# Editing a nanobody against an MmcQ/YjbR family protein

The binder covers a surface of its target, a bacterial MmcQ/YjbR family DNA-binding protein, made up of one face of the C-terminal helix, the neighbouring loops and a bit of strand. The patch mixes nonpolar side chains with polar and charged ones.

Target sequence: MPTNNFPFDLVRKLAMTLPNVVEGTVHGAPSWKLNGKLLACQAVHKSAEPNSLLVKMSPADRKQLLSAEPDTYYVTEHYANASVILVRLDQINSKALKSLLKTSWLFLSEE

Starting binder, a 113-residue nanobody: QVQLQESGGGLVQAGGSLRLSCAASGNTSGIDWMGWYRQAPGKEREFVAAINRRGKTHYADSVKGRFTISRDNAKNTVYLQMNSLKPEDTAVYYCASLFDDYWGQGTQVTVSS

Modelled complex:
């Protein structure tokens, strides 16, 4: 049971500024979709750390983020072959989170 | 520095059509995604449609099939063709760059029943 949803309140605020993004739920946790495609969601899989956000991301951008900011971004074996990245919300600031969500929006829009 | 100027708004009866234009001027070379938002009285501004330089588009569900966005890259102009207009389409329509914080002044569209 989540006792503090503050990090996901910030995600909601920022995701809902993106064009044509709608909020929903996946397995009872918040999610954000663009034109029916998942953009981001709270990561609830057992391989994910608490307070993690799952974000759709090209493999190239994931590789760059993992190399540049390994304390903030990670991937688990469960997600290794998916076009996603996991984000430690306790390690990311608002500006970086906004930029990340925009990058995901562009990825989905160009896909 | 970019300036956006909308035109083409007006009063139209339900079922009618309007075409909005948005001319961009200034240093537009860095702008890719452009689009339209609208704001009705007492409501939050909402996304309508967007287009990038390669012709990829997004539409809000409420306007799909009725509105068409297009662009003329040579004229730095984006168009919104609005067909089958409904009273709920009544709003001020704003042209914007999606991610560069450039906004036009808005053009009023009023759809009477």
């Amino acid at each position: 049971m989540p006792t503090n949803n503050f990090p996901f309140d910030l995600v909601r605020k920022l995701a809902m500024t993106l064009p044509n993004v709608v909020e929903g739920t996946v397995h009872g946790a918040p999610s954000w979709k663009l034109n029916g495609k998942l953009l981001a969601c709270q990561a609830v899989h057992k391989s994910a750390e608490p307070n993690s956000l799952l974000v759709k991301m090209s493999p190239a951008d994931r590789k760059q983020l993992l190399s540049a900011e390994p304390d903030t971004y990670y991937v688990t074996e469960h997600y290794a072959n998916a076009s996603v990245i996991l984000v430690r919300l306790d390690q990311i600031n608002s500006k970086a989170l906004k930029s990340l969500l925009k990058t995901s929006w562009l990825f989905l829009s160009e896909e | 520095q970019v300036q956006l100027q909308e035109s083409g708004g007006g009063l139209v009866q339900a079922g009618g059509s309007l075409r909005l234009s948005c001319a961009a001027s200034g240093n537009t070379s860095g702008i890719d995604w452009m689009g339209w938002y609208r704001q009705a009285p007492g409501k939050e501004r909402e996304f309508v449609a967007a287009i990038n330089r390669r012709g990829k588009t997004h539409y809000a569900d409420s306007v799909k099939g009725r509105f068409t966005i297009s662009r003329d890259n040579a004229k730095n102009t984006v168009y919104l063709q609005m067909n089958s207009l409904k009273p709920e389409d009544t709003a001020v329509y704003y042209c914007a760059s999606l991610f560069d914080d450039y906004w036009g002044q808005g053009t009023q569209v009023t759809v009477s029943s």

Every structure and binding effect described here is computed, not measured. Residues are numbered sequentially along each chain, not by an antibody scheme. Each round edits the template, the best binder so far, and is compared with it. Edited residues always belong to the binder.

## Round 1: K56E + Y59K

Problem: In CDR2, K56 grazes target S109, E110 and E111, while Y59 forms a backbone hydrogen bond with target N20. What do glutamate at 56 and lysine at 59 do?

Solution: The pair is predicted to weaken binding greatly, and no reliable pose emerges. E56 may be repelled by the target's glutamates, though neither edit is isolated. The template stays.

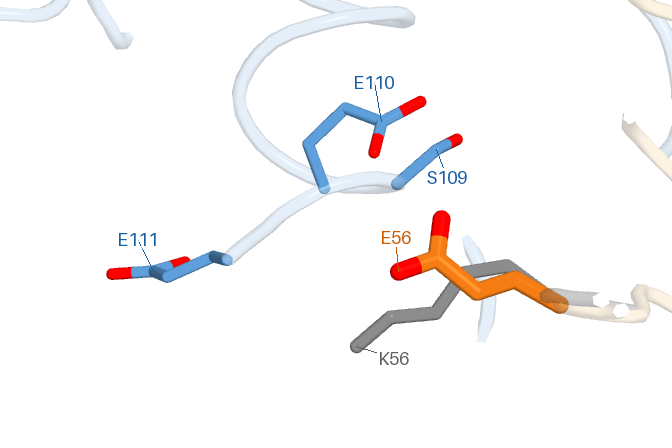
K56E laid onto the template's pose near target S109, E110 and E111, with the old side chain gray, the new one orange and target residues blue. Throughout, dashed lines are the polar contacts of just the one model drawn; the description keeps to bonds found in a majority of the models.

## Round 2: N52I + F99Y

Problem: N52 in CDR2 hydrogen-bonds to target E110, and F99 in CDR3 rests against target P19, K102 and W105. How do isoleucine and tyrosine fare?

Solution: Predicted binding is far weaker, with the pose uncertain, so both are dropped. Isoleucine's side chain cannot hydrogen-bond, and tyrosine brings a hydroxyl to a largely nonpolar contact. Either could be responsible.

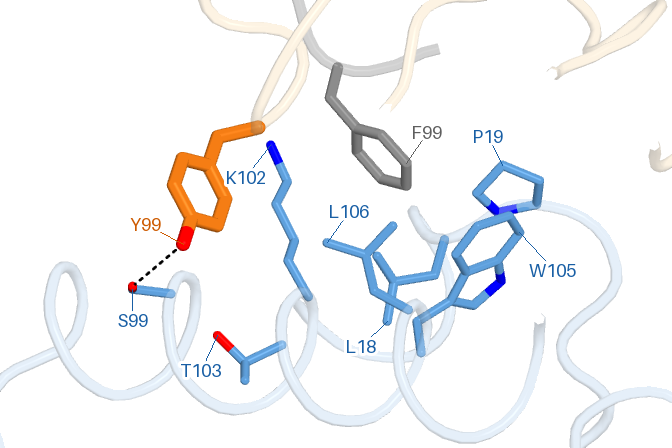
F99Y with target residues including P19, K102 and W105.

## Round 3: K56R

Problem: K56 lies at the fringe of the interface, by target S109, E110 and E111. What does arginine do here?

Solution: Predicted binding is essentially unchanged, and the template stays. R56 only brushes target S109 and E111. Keeping the charge at such a peripheral site probably alters little.

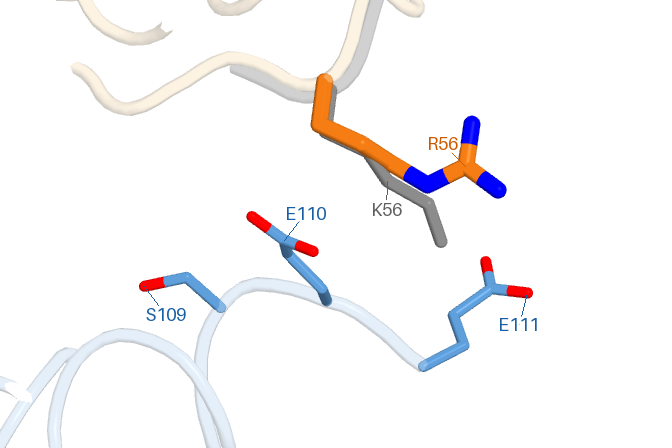
K56R beside target S109, E110 and E111.

## Round 4: W33S

Problem: W33 in CDR1 lies against W105 and S109 on the target helix. What follows when it becomes serine?

Solution: The edit is predicted to weaken binding sharply and is discarded. The binder has no dependable placement, probably because serine leaves bare the surface that the broad indole ring covers.

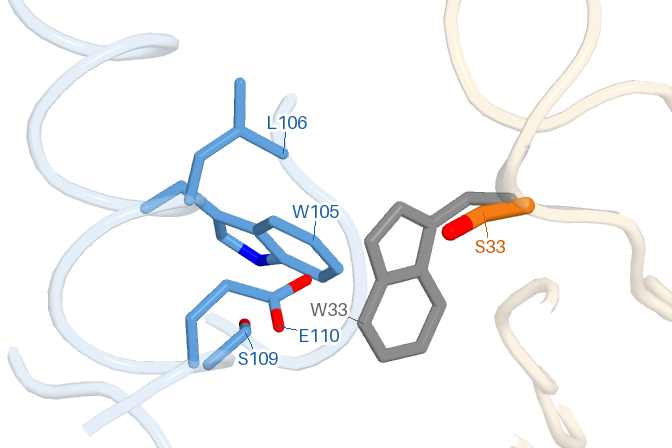
W33S laid onto the template's pose, with target W105, L106, S109 and E110.

## Round 5: D32N + W33Y

Problem: In CDR1, D32 sits near the like charge of target E110, and W33 contacts target W105 and S109. What is the effect of an amide and a different aromatic ring?

Solution: A large loss of binding is predicted, without a trustworthy pose. N32 should remove the repulsion, but tyrosine may fit the helix less well than tryptophan. The effects cannot be separated, and neither edit is kept.

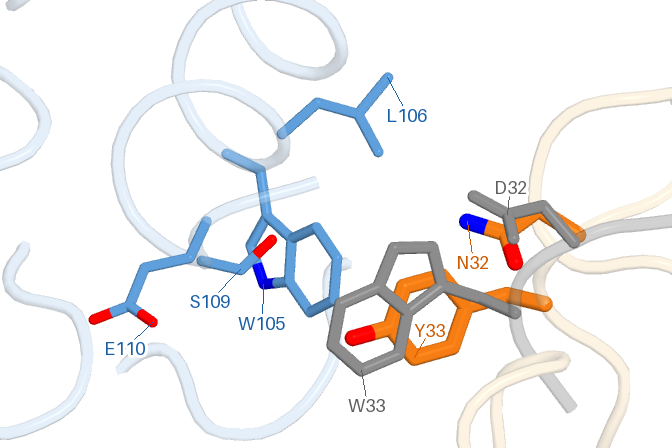
W33Y and D32N, with target W105, L106, S109 and E110.

## Round 6: N52L

Problem: N52 donates a hydrogen bond to target E110. How does leucine, similar in size but nonpolar, compare?

Solution: Leucine is predicted to weaken binding greatly and leaves the pose unresolved. A small polar side chain seems better suited beside the target's carboxylate, or may help shape CDR2. N52 stays.

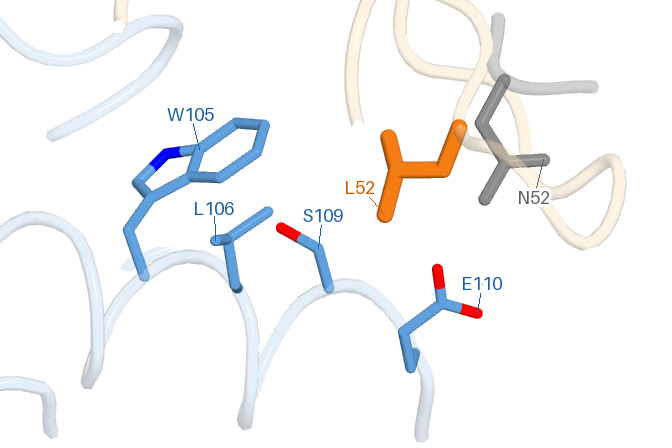
N52L with target W105, L106, S109 and E110.

## Round 7: Y59F + F99I

Problem: Y59 bonds to target N20 through its backbone, and F99 contacts target P19, K102 and W105. What happens with phenylalanine at 59 and isoleucine at 99?

Solution: Together they are predicted to weaken binding, and the template stays. F59 keeps the backbone bond, but I99 reaches only target K102. Binder W33 loses its packing with target S109, and binder H58 with target L34 and S109.

New hydrogen bonds link binder Y37 and K56 to the backbone of target T17 and S109, respectively, and binder L98's backbone to target K102. They apparently fail to make up for the lost packing, which may stem from removing the ring at 99.

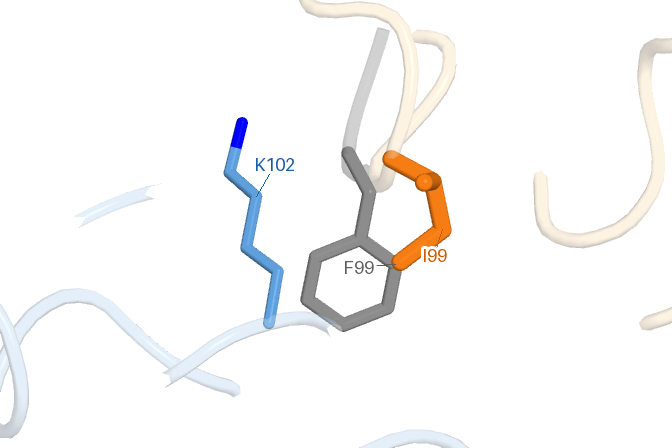
F99I beside target K102, with the old binder laid onto the new pose.

## Round 8: H58M

Problem: H58 in CDR2 nestles against target L34, W105 and S109 and hydrogen-bonds to S109. What does methionine do in its place?

Solution: Predicted binding holds about level, so H58 stays. M58 contacts target N20, L34 and W105 but gives up the bond to S109. The new packing may roughly offset that loss.

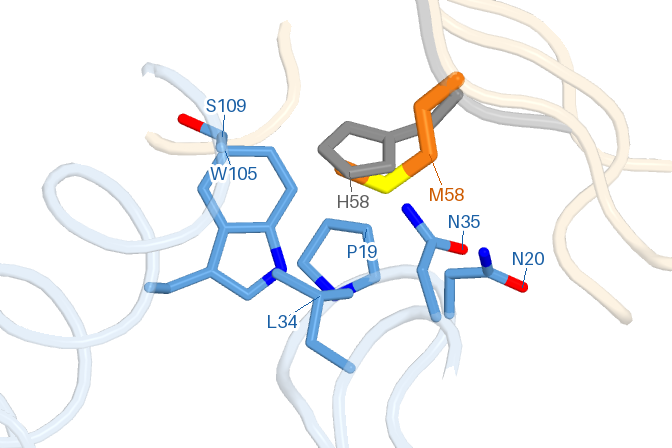
H58M among target residues including N20, L34, W105 and S109.

## Round 9: D32Y + N52I

Problem: Both residues lie by target E110, D32 as a like charge and N52 as a hydrogen-bond donor. How do tyrosine and isoleucine fare?

Solution: The pair is predicted to weaken binding severely, with no settled pose, and is dropped. Round 6 makes a nonpolar residue at 52 a plausible cause, while the effect of Y32 remains unknown.

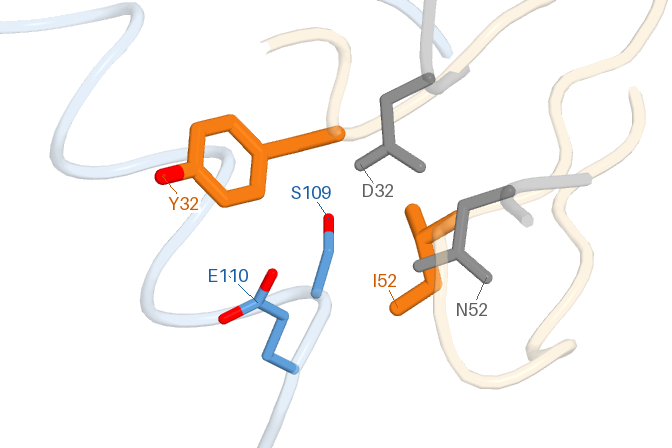
N52I and D32Y near target S109 and E110.

## Round 10: R54V + Y59R

Problem: In CDR2, R54 forms a salt bridge with target E110, and Y59 makes its backbone bond to target N20. What results from valine at 54 and arginine at 59?

Solution: These edits are predicted to strengthen binding, and both enter the template. V54 has no lasting target contact, while R59 keeps the backbone bond. Target E110 now accepts a hydrogen bond from binder W33 instead of binder N52.

Losing the salt bridge may free E110 to turn toward the tryptophan. The contacts do not fully explain the gain, however, and neither edit can be credited alone.

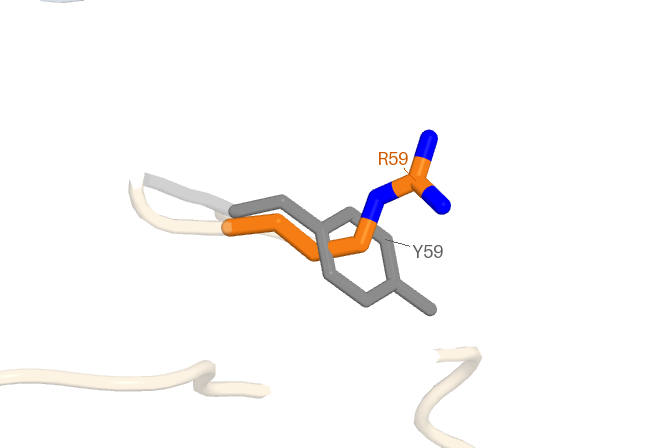
Y59R, with no target residue close enough to be drawn.

## Round 11: H58N + L98F

Problem: H58 contacts target L34, W105 and S109, hydrogen-bonding to the serine, and L98 in CDR3 rests on target P19 and W105. What do a shorter side chain at 58 and a bulkier one at 98 do?

Solution: Binding is predicted to be much weaker, and the pose is unreliable. Asparagine may fall short of its partners, or phenylalanine may crowd the contact. The template stays.

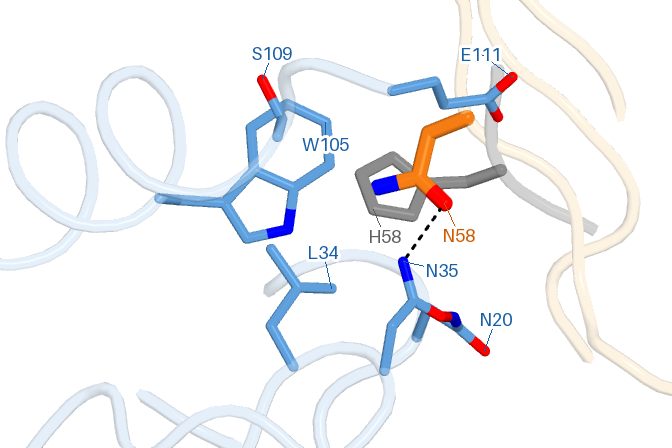
H58N with target residues including N20, L34, N35, W105 and S109.

## Round 12: K56Q + L98M

Problem: K56 skims target S109, E110 and E111, and L98 contacts target P19 and W105. How do glutamine and methionine compare?

Solution: The combination is predicted to weaken binding greatly and is set aside. No clear pose remains to explain why. Losing a positive charge near the target's acidic end could matter, as could losing leucine's branched shape.

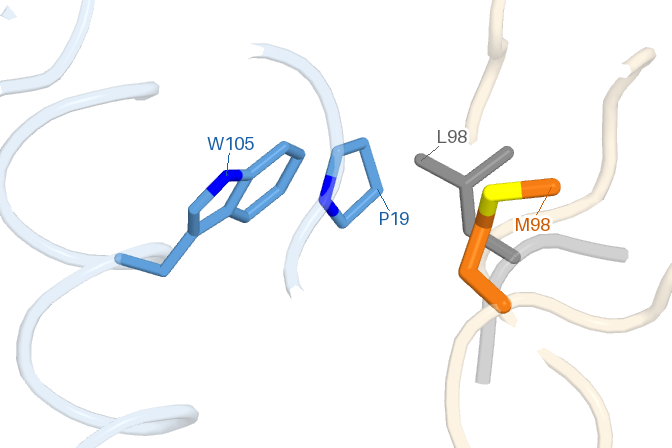
L98M beside target P19 and W105.

## Round 13: D32T + F99H

Problem: D32 is close to the negative charge of target E110, and F99 lies against target P19, K102 and W105. What do threonine and histidine bring?

Solution: Predicted binding drops steeply, with the binder's position in doubt, so neither is kept. Histidine's smaller, polar ring may suit this nonpolar contact poorly, although T32 could also contribute.

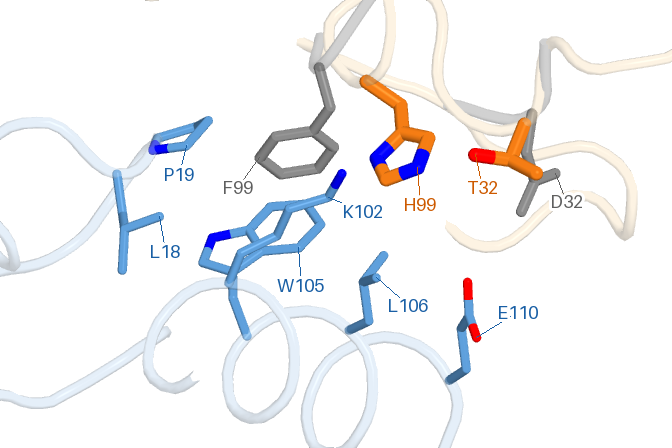
F99H and D32T laid onto the template's pose, with target residues including P19, K102, W105 and E110.

## Round 14: W33I

Problem: W33 now both contacts target W105 and S109 and hydrogen-bonds to target E110. What is the effect of isoleucine?

Solution: This edit is predicted to weaken binding drastically and yields no convincing pose. Isoleucine has neither the flat ring nor its NH donor, so nonpolar character alone seems insufficient. W33 stays.

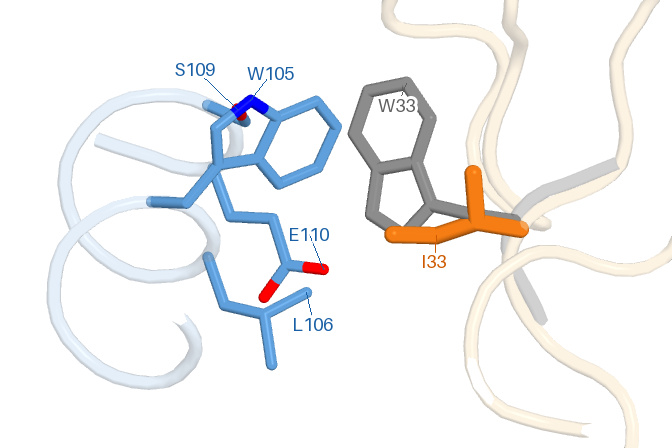
W33I laid onto the template's pose, with target W105, L106, S109 and E110.

## Round 15: D32I + K56R

Problem: D32 lies near target E110, and K56 lightly touches target S109, E110 and E111. What happens with isoleucine at 32 and arginine at 56?

Solution: Much weaker binding is predicted, with no dependable pose, and the template stays. K56R alone is neutral in round 3, which points to D32I, though the template has since changed. Aspartate may support the shape of CDR1 despite its charge.

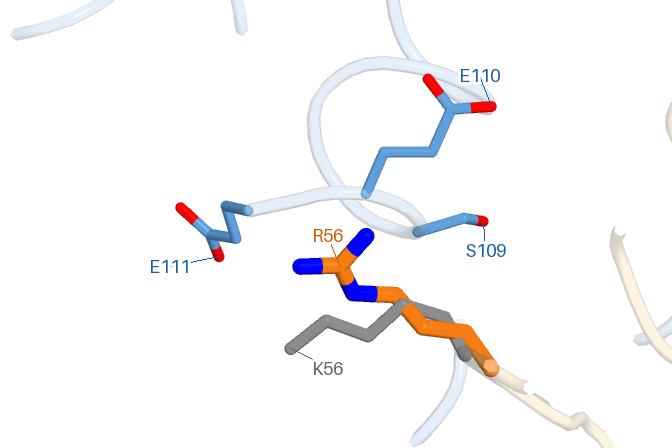
K56R near target S109, E110 and E111.

## Round 16: H58Q

Problem: H58 sits against target L34, W105 and S109, with a hydrogen bond to S109. How does glutamine fare?

Solution: Glutamine is predicted to strengthen binding and joins the template. Q58 keeps the packing with target L34 and W105 and hydrogen-bonds to target N20, N35 and S109. Binder W33 also gains packing with target E110.

Glutamine's amide can both donate and accept hydrogen bonds, and it probably has the reach to link the target's loops to its helix.

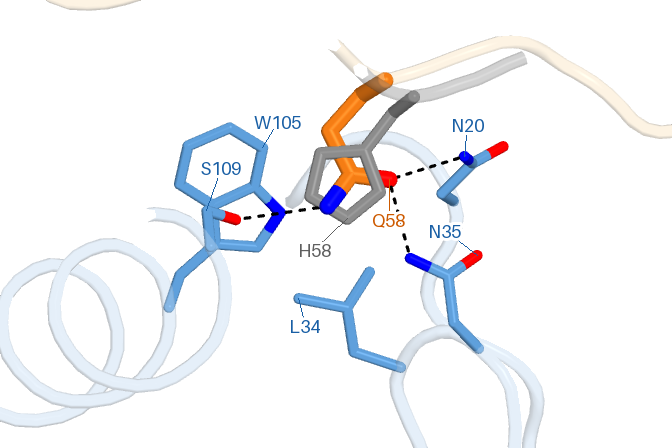
H58Q among target N20, L34, N35, W105 and S109.

## Round 17: N52Q + L98R

Problem: N52 now only grazes target E110, while L98 rests on target P19 and W105. What do a longer amide and an arginine do?

Solution: They are predicted to weaken binding greatly, leaving no credible pose, and are dropped. Arginine puts a charge into a nonpolar contact, a likely cost, though Q52 may also fit poorly.

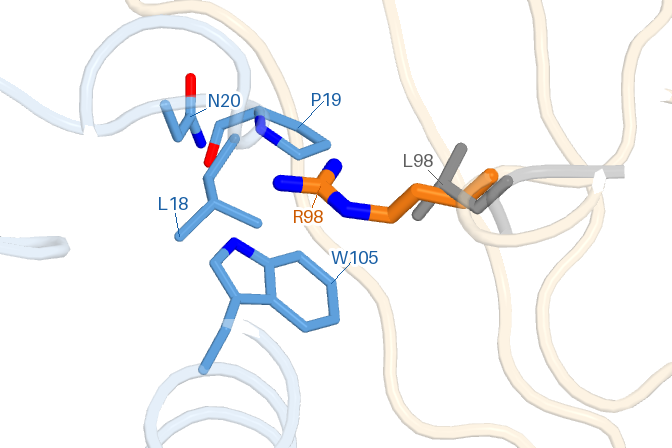
L98R laid onto the template's pose, with target L18, P19, N20 and W105.

## The final design

The best design carries R54V + H58Q + Y59R. It is predicted to bind far more strongly than the starting nanobody, and its interface is modelled with confidence.

Final sequence: QVQLQESGGGLVQAGGSLRLSCAASGNTSGIDWMGWYRQAPGKEREFVAAINRVGKTQRADSVKGRFTISRDNAKNTVYLQMNSLKPEDTAVYYCASLFDDYWGQGTQVTVSS

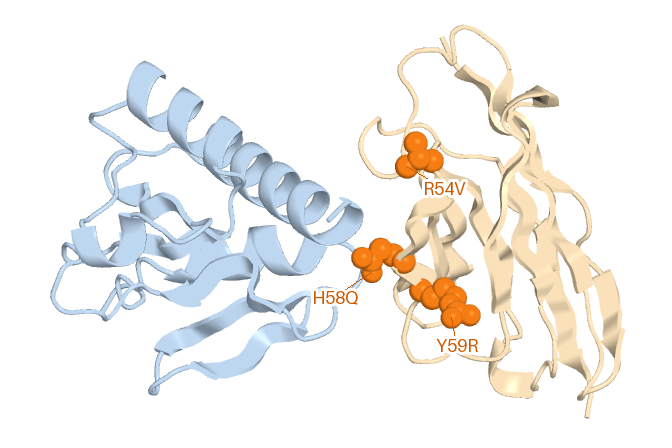
The whole final complex, with the target pale blue, the binder pale orange and the side chains that differ from the start as orange spheres.

## What this target wants from a binder

The predictions favor a nonpolar core around target W105. Binder W33 covers target W105, S109 and E110 and hydrogen-bonds to E110. Binder L98 meets target P19 and W105, and binder F99 meets target K102 and W105. The framework residue F47, never edited, covers target P19 and N20.

At binder position 58, they favor glutamine, which combines packing with hydrogen bonds to target N20, N35 and S109. Position 59 binds target N20 through its backbone, a bond that tyrosine, phenylalanine and arginine all make. The salt bridge from position 54 is dispensable, at least alongside R59.

The predictions argue most directly against serine or isoleucine at binder position 33 and leucine at 52. They also favor keeping D32, L98, F99 and a positive charge at 56, with less certainty, because those features are only ever removed together with another edit.